Tuning a nanobody against a DUF4296 domain-containing protein

The starting design was a 114-residue nanobody modelled against a largely helical surface of a DUF4296 domain-containing protein. Every statement about binding here comes from computed structures, with nothing measured.

Target sequence: MVQRLAVLGLAVLIIAGCKKQEQTKFTPPPDGKVTKELADKYIKAAKALELAIVRHQTYIRDFMRRFKIDSLSQLQDTAFIREHPEVMDAWQRLQRRWKEAEQDAYRRAGLTEDAFNWIGMALTDTINADIREYVQKALTAE

Starting nanobody: QVQLVESGGGLVQAEGSLRLSCLVSGDIIILYLMGWYRQAPGKQREFVARITYTNIPDYADSVRGRFTISKDNSKKTLYLQMGSLQPEDTAVYYCRLEYDDDYWGQGTQVTVSS

In silico complex, binder last:
Amino acid sequence: MVQRLAVLGLAVLIIAGCKKQEQTKFTPPPDGKVTKELADKYIKAAKALELAIVRHQTYIRDFMRRFKIDSLSQLQDTAFIREHPEVMDAWQRLQRRWKEAEQDAYRRAGLTEDAFNWIGMALTDTINADIREYVQKALTAE
Amino acid sequence: QVQLVESGGGLVQAEGSLRLSCLVSGDIIILYLMGWYRQAPGKQREFVARITYTNIPDYADSVRGRFTISKDNSKKTLYLQMGSLQPEDTAVYYCRLEYDDDYWGQGTQVTVSS
Repeated sequence: MVQRLAVLGLAVLIIAGCKKQEQTKFTPPPDGKVTKELADKYIKAAKALELAIVRHQTYIRDFMRRFKIDSLSQLQDTAFIREHPEVMDAWQRLQRRWKEAEQDAYRRAGLTEDAFNWIGMALTDTINADIREYVQKALTAE
Repeated sequence: QVQLVESGGGLVQAEGSLRLSCLVSGDIIILYLMGWYRQAPGKQREFVARITYTNIPDYADSVRGRFTISKDNSKKTLYLQMGSLQPEDTAVYYCRLEYDDDYWGQGTQVTVSS
């Protein structure tokens, strides 16, 4: 009974771990070229990130209104933070929400963060000029 | 406190290359729109290049094809690769972040000798 429950518990953990393993380590192509497959994934992630950024800007405005904050630099004021621990708790929750949205954008596009960042930098290389134009047209079109 | 710190400036000969870096430190969430600006002695500060969070660049005509802007969001670092440098590129180069406010670095000197 106990051993069978332990085995079932391990199987459940393995299934959950498999979801995380779908975000496997990225190895850059050795020739430095951005394939159309990588470019299409990049476009999908980038579009999702732009929407997430717009939503997050709304959350920041609402946070600042709720706590009567005129500038985010007030979050660096130790006297203010000491007097208002609830503000820092809310801010940290906002930062976690952003991080989750960012990671979800990569995951839904089939990319890791490392892959997204590599592609963005690789697109600046002259070897990738044609695929860069393809990506830029896709991200500036409606 | 948000701080932008430029590095990589210096003295270089014409046709040479430099790479500028700008490290963003502090509790800012999103490097939404970052850019490089420059100011030569006796001149107005002018736009050089900017890049969006999703790495879409835009360049001033005077540097297009010679300079390359890039960014690594996970390292909170903006880059400017400057090639084919000319004496007229001599200026203090400033890093800028635009999000909920405008943030500027202190600048790094680039000097191109003939």

Numbering runs sequentially along each chain. The nanobody's CDR1 lay against target I53, H56, Q95 and W98, its CDR2 reached from target Y42 and L49 to G120 and L139, and its CDR3 met target I60 and L72. Each trial mutated the best nanobody so far, called the template, and was compared with it.

Trial 1 was I30M+T54F. Binder I30 had rested on target H56 and W98, while binder T54 had touched target A46 and L49 and hydrogen-bonded to Y42 and E50. The variant was far inferior by the score, and no reliable pose emerged. Phenylalanine may have been too bulky for the threonine's partly polar site, although I30M could also have contributed.

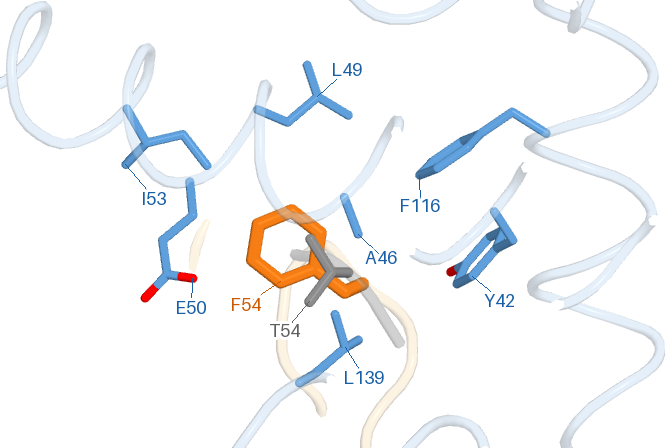
T54F near target Y42, A46, L49 and E50, with the old side chain gray, the new one orange and target residues blue. Dashes in these pictures mark polar contacts in a single prediction; some don't hold up in repeat predictions, and the text doesn't count them.

Trial 2, D27T+I30N, replaced an aspartate that grazed target Q76 and Q95 and the isoleucine on target H56 and W98. The score fell far below the template's. Again the binder could not be placed with confidence, perhaps because polar asparagine suited the aromatic patch poorly.

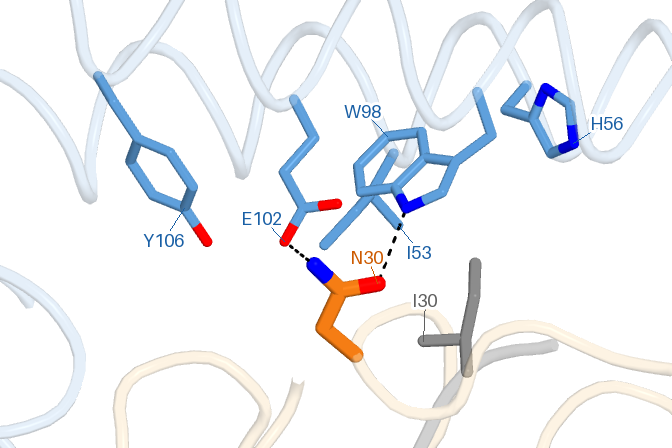
I30N beside target I53, H56 and W98.

Trial 3, I30F+P57T, changed that same isoleucine and a proline that only brushed target Q136. This pair proved superior by the score and became the template. Binder F30 added target I53 to the H56 and W98 contacts, and binder T57 made a backbone hydrogen bond to target Q136, while neighboring I56 gained target Q136 and T140. Broader hydrophobic coverage and a less constrained backbone could both have helped.

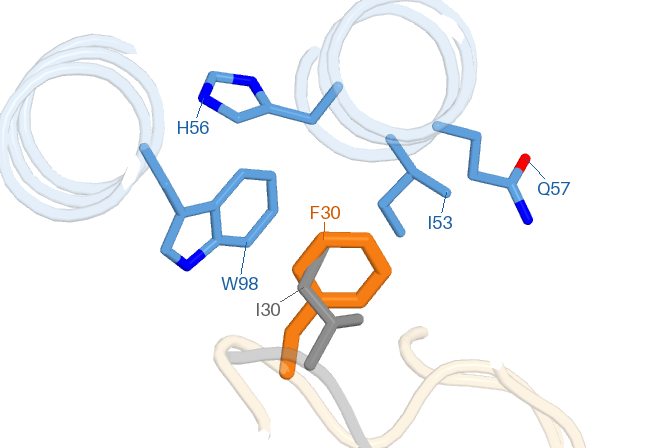
I30F among target I53, H56 and W98.

Trial 4 combined D27S+N55H+Y103N. In the template, binder D27 hydrogen-bonded to target Q76 and touched W91, binder N55 bonded to target Y42 and touched G120, and binder Y103 skimmed target S71. The result was inferior. Binder H55 kept the asparagine's contacts, but S27 lost the hydrogen bond, N103 had no stable partner, and F30 left target I53 and H56. A loosened CDR1 was a plausible cause.

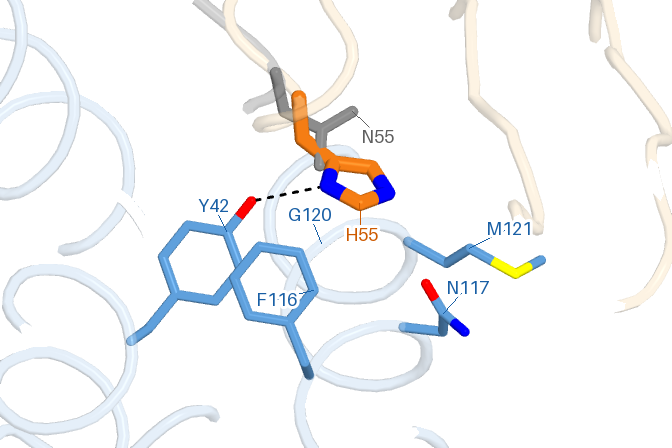
N55H near target Y42 and G120.

Trial 5 was F30P+Y53L+I56V. Binder F30 had covered target I53, H56 and W98; binder Y53 had contacted target L49, I53 and W98 and bonded to E102; binder I56 had met target Q136, L139 and T140. The score judged the variant inferior. Proline retained the partners at position 30, but binder L53 reached only target W98, and V56 only target L139. The smaller side chains probably filled the interface less well.

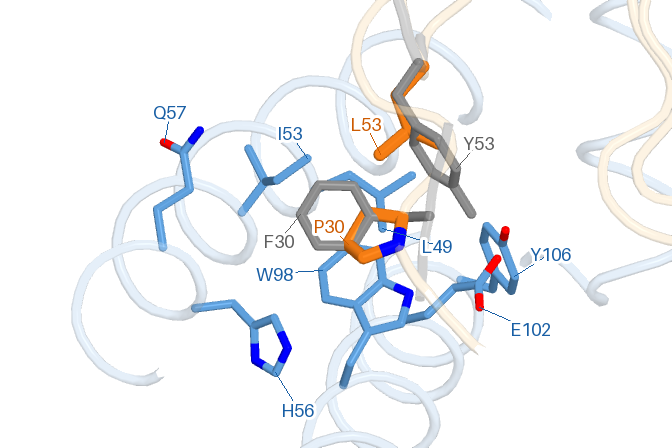
Y53L and F30P near target L49, I53, H56 and W98.

Trial 6, N55W+D100F, replaced the asparagine at target Y42 and G120 and an aspartate that lay against target L72 and bonded to its backbone. It too came out inferior. Binder W55 settled on target G120, M121 and T124, and binder F100 on target Q57, I60 and R61. The new packing may not have repaid the two lost hydrogen bonds.

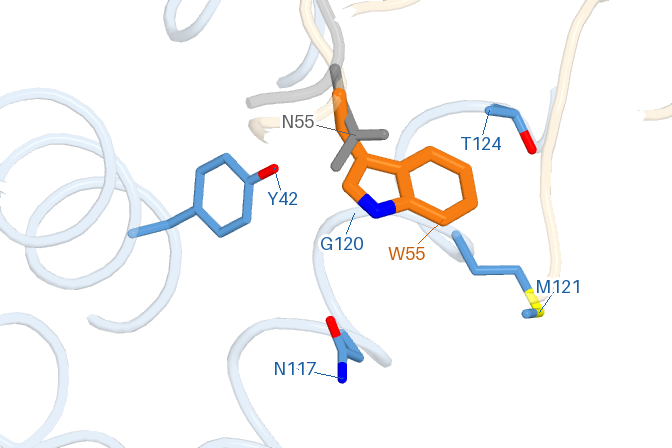
N55W beside target Y42, G120, M121 and T124.

Trial 7, L31P+N55W+D100F, replaced the same asparagine and aspartate along with a leucine that had no lasting target contact. The combination was superior by the score, and all three mutations were carried forward. Binder W55 now lay across target F116, N117, G120 and M121, with a backbone bond to R132, and binder F100 reached target L72 as well as Q57, I60 and R61. In the framework, S70 bonded to target T124 and D72 met target M121. Only L31P separated this variant from trial 6, yet the proline made no stable contact. It may have shaped CDR1 so that the aromatic residues seated better.

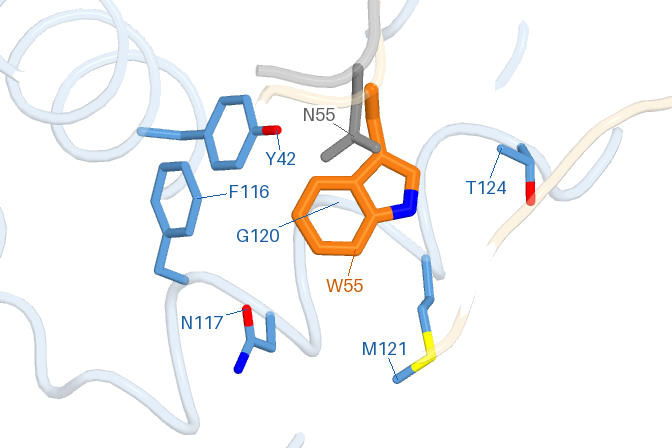
N55W near target F116, N117, G120 and M121.

Trial 8 was Y32L+F100Q+D101H. Binder Y32 had touched target I53 and Q57, binder F100 had spanned target Q57, I60, R61 and L72, and binder D101 had bonded to target S71 and the backbone of L72 and S73. This set scored as inferior. Binder L32 lost contact, and H101 merely touched target S71. Binder Q100 found target I60, M64 and the Q57 backbone, which apparently did not offset the losses.

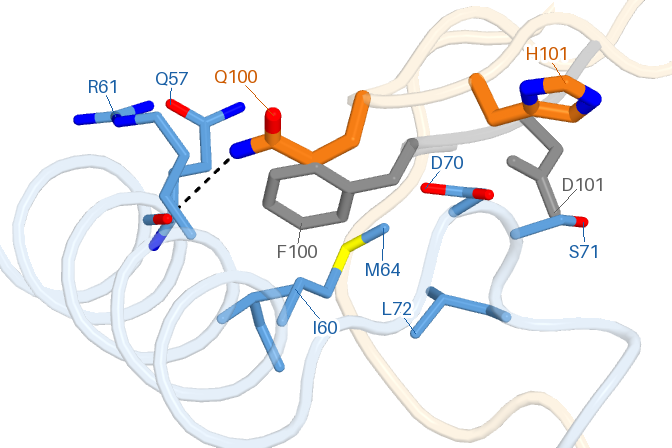
F100Q and D101H near target Q57, I60, M64, S71 and L72.

Trial 9, Y32P+W55G+F100G, exchanged three aromatics: the tyrosine on target I53 and Q57, the tryptophan on the target patch from F116 to M121, and the phenylalanine around target I60. By the score it was far inferior. Binder P32 and G100 held no contacts, G55 only grazed target Y42 and Q136, and the bonds from binder T57 and S70 vanished. Losing so much buried surface was the likely cause.

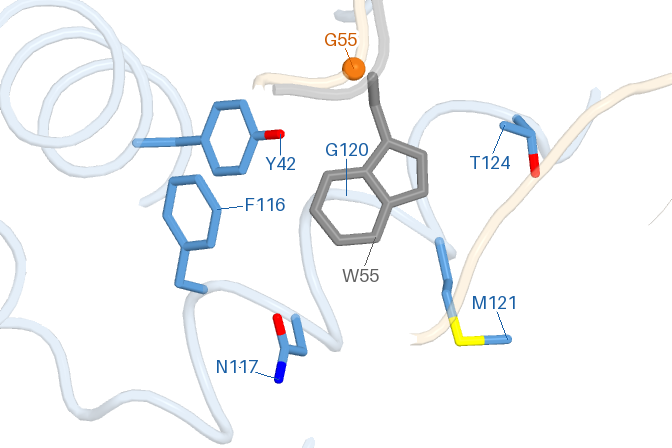
W55G beside target F116, N117, G120 and M121.

Trial 10, I29V+W55G+I56F, altered the isoleucine on target Q95, the same tryptophan, and the isoleucine on target L139 and T140. The outcome was again far inferior. Binder V29 kept target Q95 and added a backbone bond to W98, but binder G55 left the tryptophan's patch bare and F56 retained only target T140. The bonds from binder T57 and S70 disappeared again, suggesting that the tryptophan helped position its neighbors.

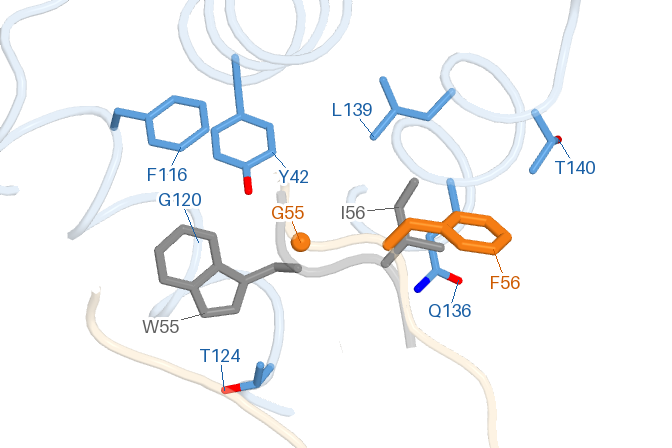
W55G and I56F near target F116, G120, L139 and T140.

Trial 11 was Y53F+T54K+W55F. Binder Y53 had sat on target L49, I53 and W98 and bonded to E102, binder T54 had bonded to target Y42 and E50, and binder W55 had covered target F116 to M121. The variant ranked as far inferior. Binder K54 formed a salt bridge with target E50 but lost the Y42 bond, binder F53 shifted to target E50 and I53, and binder F55 moved toward target A46 and L49. Framework contacts with target M121 and T124 were lost, so CDR2 seemed to have slipped from its seat.

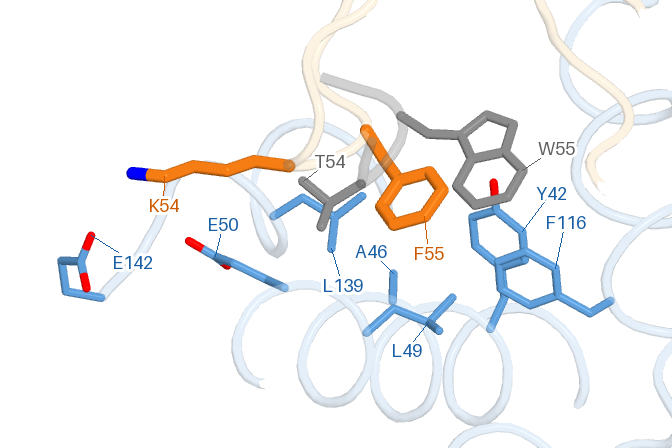
W55F and T54K near target A46, L49, E50 and F116, with the old binder laid onto the new pose.

Trial 12 paired I29V+Y53F, at the isoleucine on target Q95 and the tyrosine bonded to target E102. The score found it superior, making it the template. Binder V29 had no stable contact, while F53 kept target L49, I53 and W98 without the E102 bond. Binder W55 gained a bond to the target G120 backbone, and binder D72 and N73 bonded to target N117. The ring at position 53 apparently mattered more than its hydroxyl, though neither mutation was tested alone.

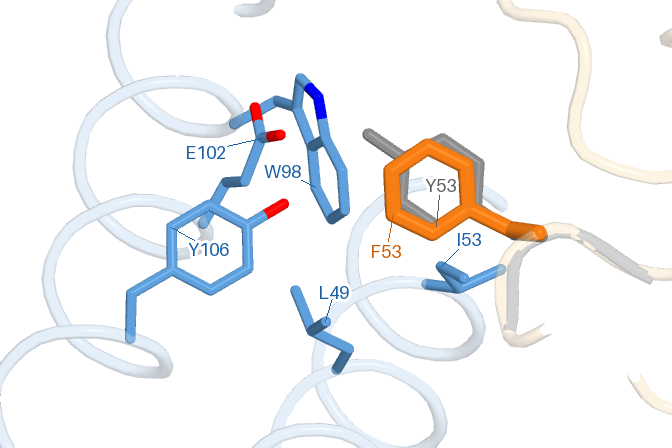
Y53F among target L49, I53, W98 and E102.

Trial 13, W55G+T57P+F100S, replaced the tryptophan on target F116 to M121, a threonine now bonded to target R132, and the phenylalanine around target I60. It was far inferior by the score. All three new residues made only glancing contact, and the bond between binder S70 and target T124 broke. As in the other W55G variants, the emptied patch probably contributed.

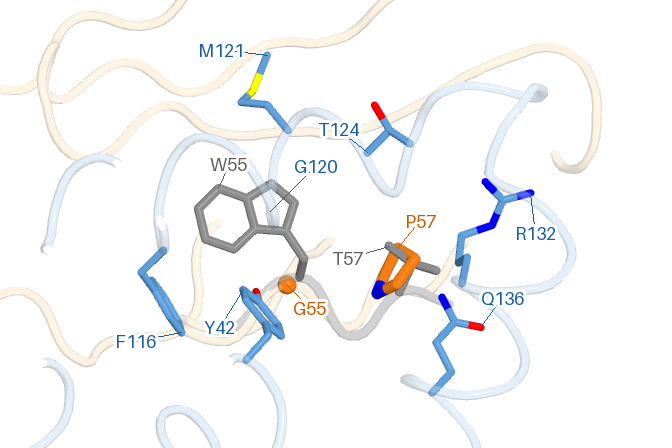
W55G and T57P near target F116, G120, M121, R132 and Q136.

Trial 14, L33N+D101G, changed a leucine with no regular partner and the aspartate bonded to target S71 and the L72 backbone. The score was essentially unchanged, and the template stayed. Neither new residue held a contact, so the aspartate's bonds seemed dispensable, perhaps because water could satisfy the same groups.

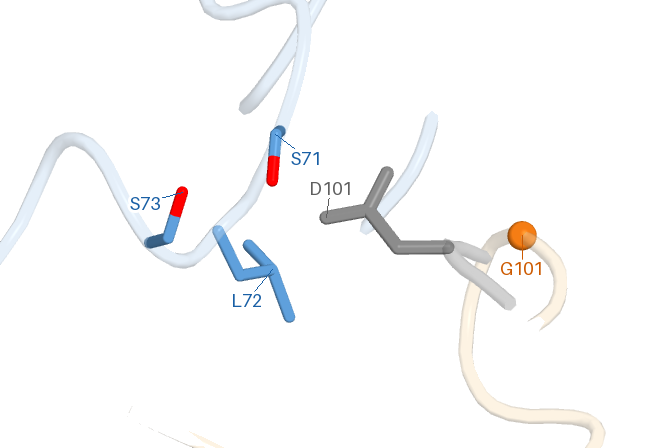
D101G beside target S71, L72 and S73.

Trial 15 was Y99Q+F100D. Both original residues had touched target I60 and L72, and the phenylalanine also Q57 and R61. The variant scored about level with the template, which was retained. Binder Q99 lost contact, D100 only brushed target I60, M64 and L72, and F30 regained target H56. The contacts did not readily explain the tie, but it suggested that CDR3 packing counted for little here.

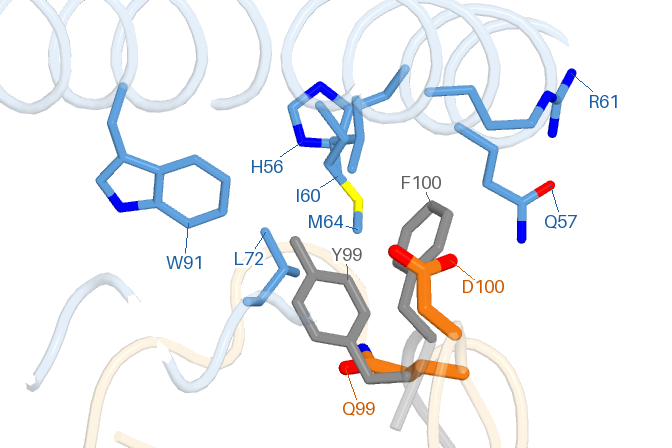
F100D and Y99Q near target Q57, I60, R61 and L72.

The best design was that of trial 12, carrying I29V+I30F+L31P+Y53F+N55W+P57T+D100F. It was far superior to the start by the score, with a confidently predicted interface.

Final nanobody: QVQLVESGGGLVQAEGSLRLSCLVSGDIVFPYLMGWYRQAPGKQREFVARITFTWITDYADSVRGRFTISKDNSKKTLYLQMGSLQPEDTAVYYCRLEYFDDYWGQGTQVTVSS

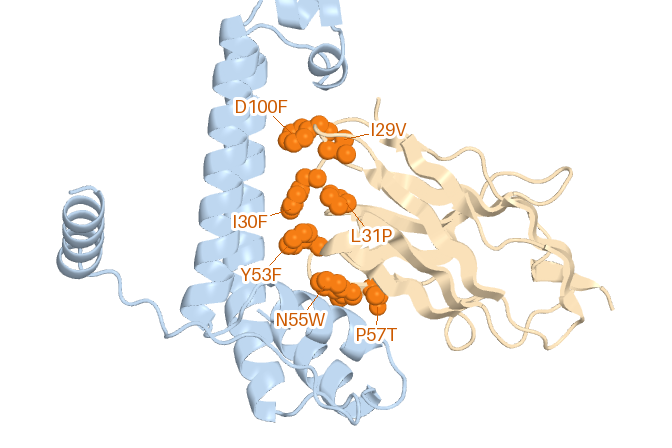
The final complex, with the target pale blue, the binder pale orange and side chains that differ from the start as orange spheres.

For this target, the predictions favored an interface carried by CDR1 and CDR2, with support from the framework, although mutations always came in groups. They favored aromatic rings at binder positions 30 and 53 against target I53 and W98, a small polar threonine at 54 by target Y42 and E50, and isoleucine at 56 on target L139 and T140. Tryptophan at 55 suited the surface around target G120 when accompanied by proline at 31, and threonine at 57 supplied a hydrogen bond. CDR3 positions 99 to 101 appeared more tolerant. The changes to avoid, each seen only in inferior variants, were glycine at 55, large residues at 54, asparagine at 30, and loss of the aromatic ring at 32 or 53.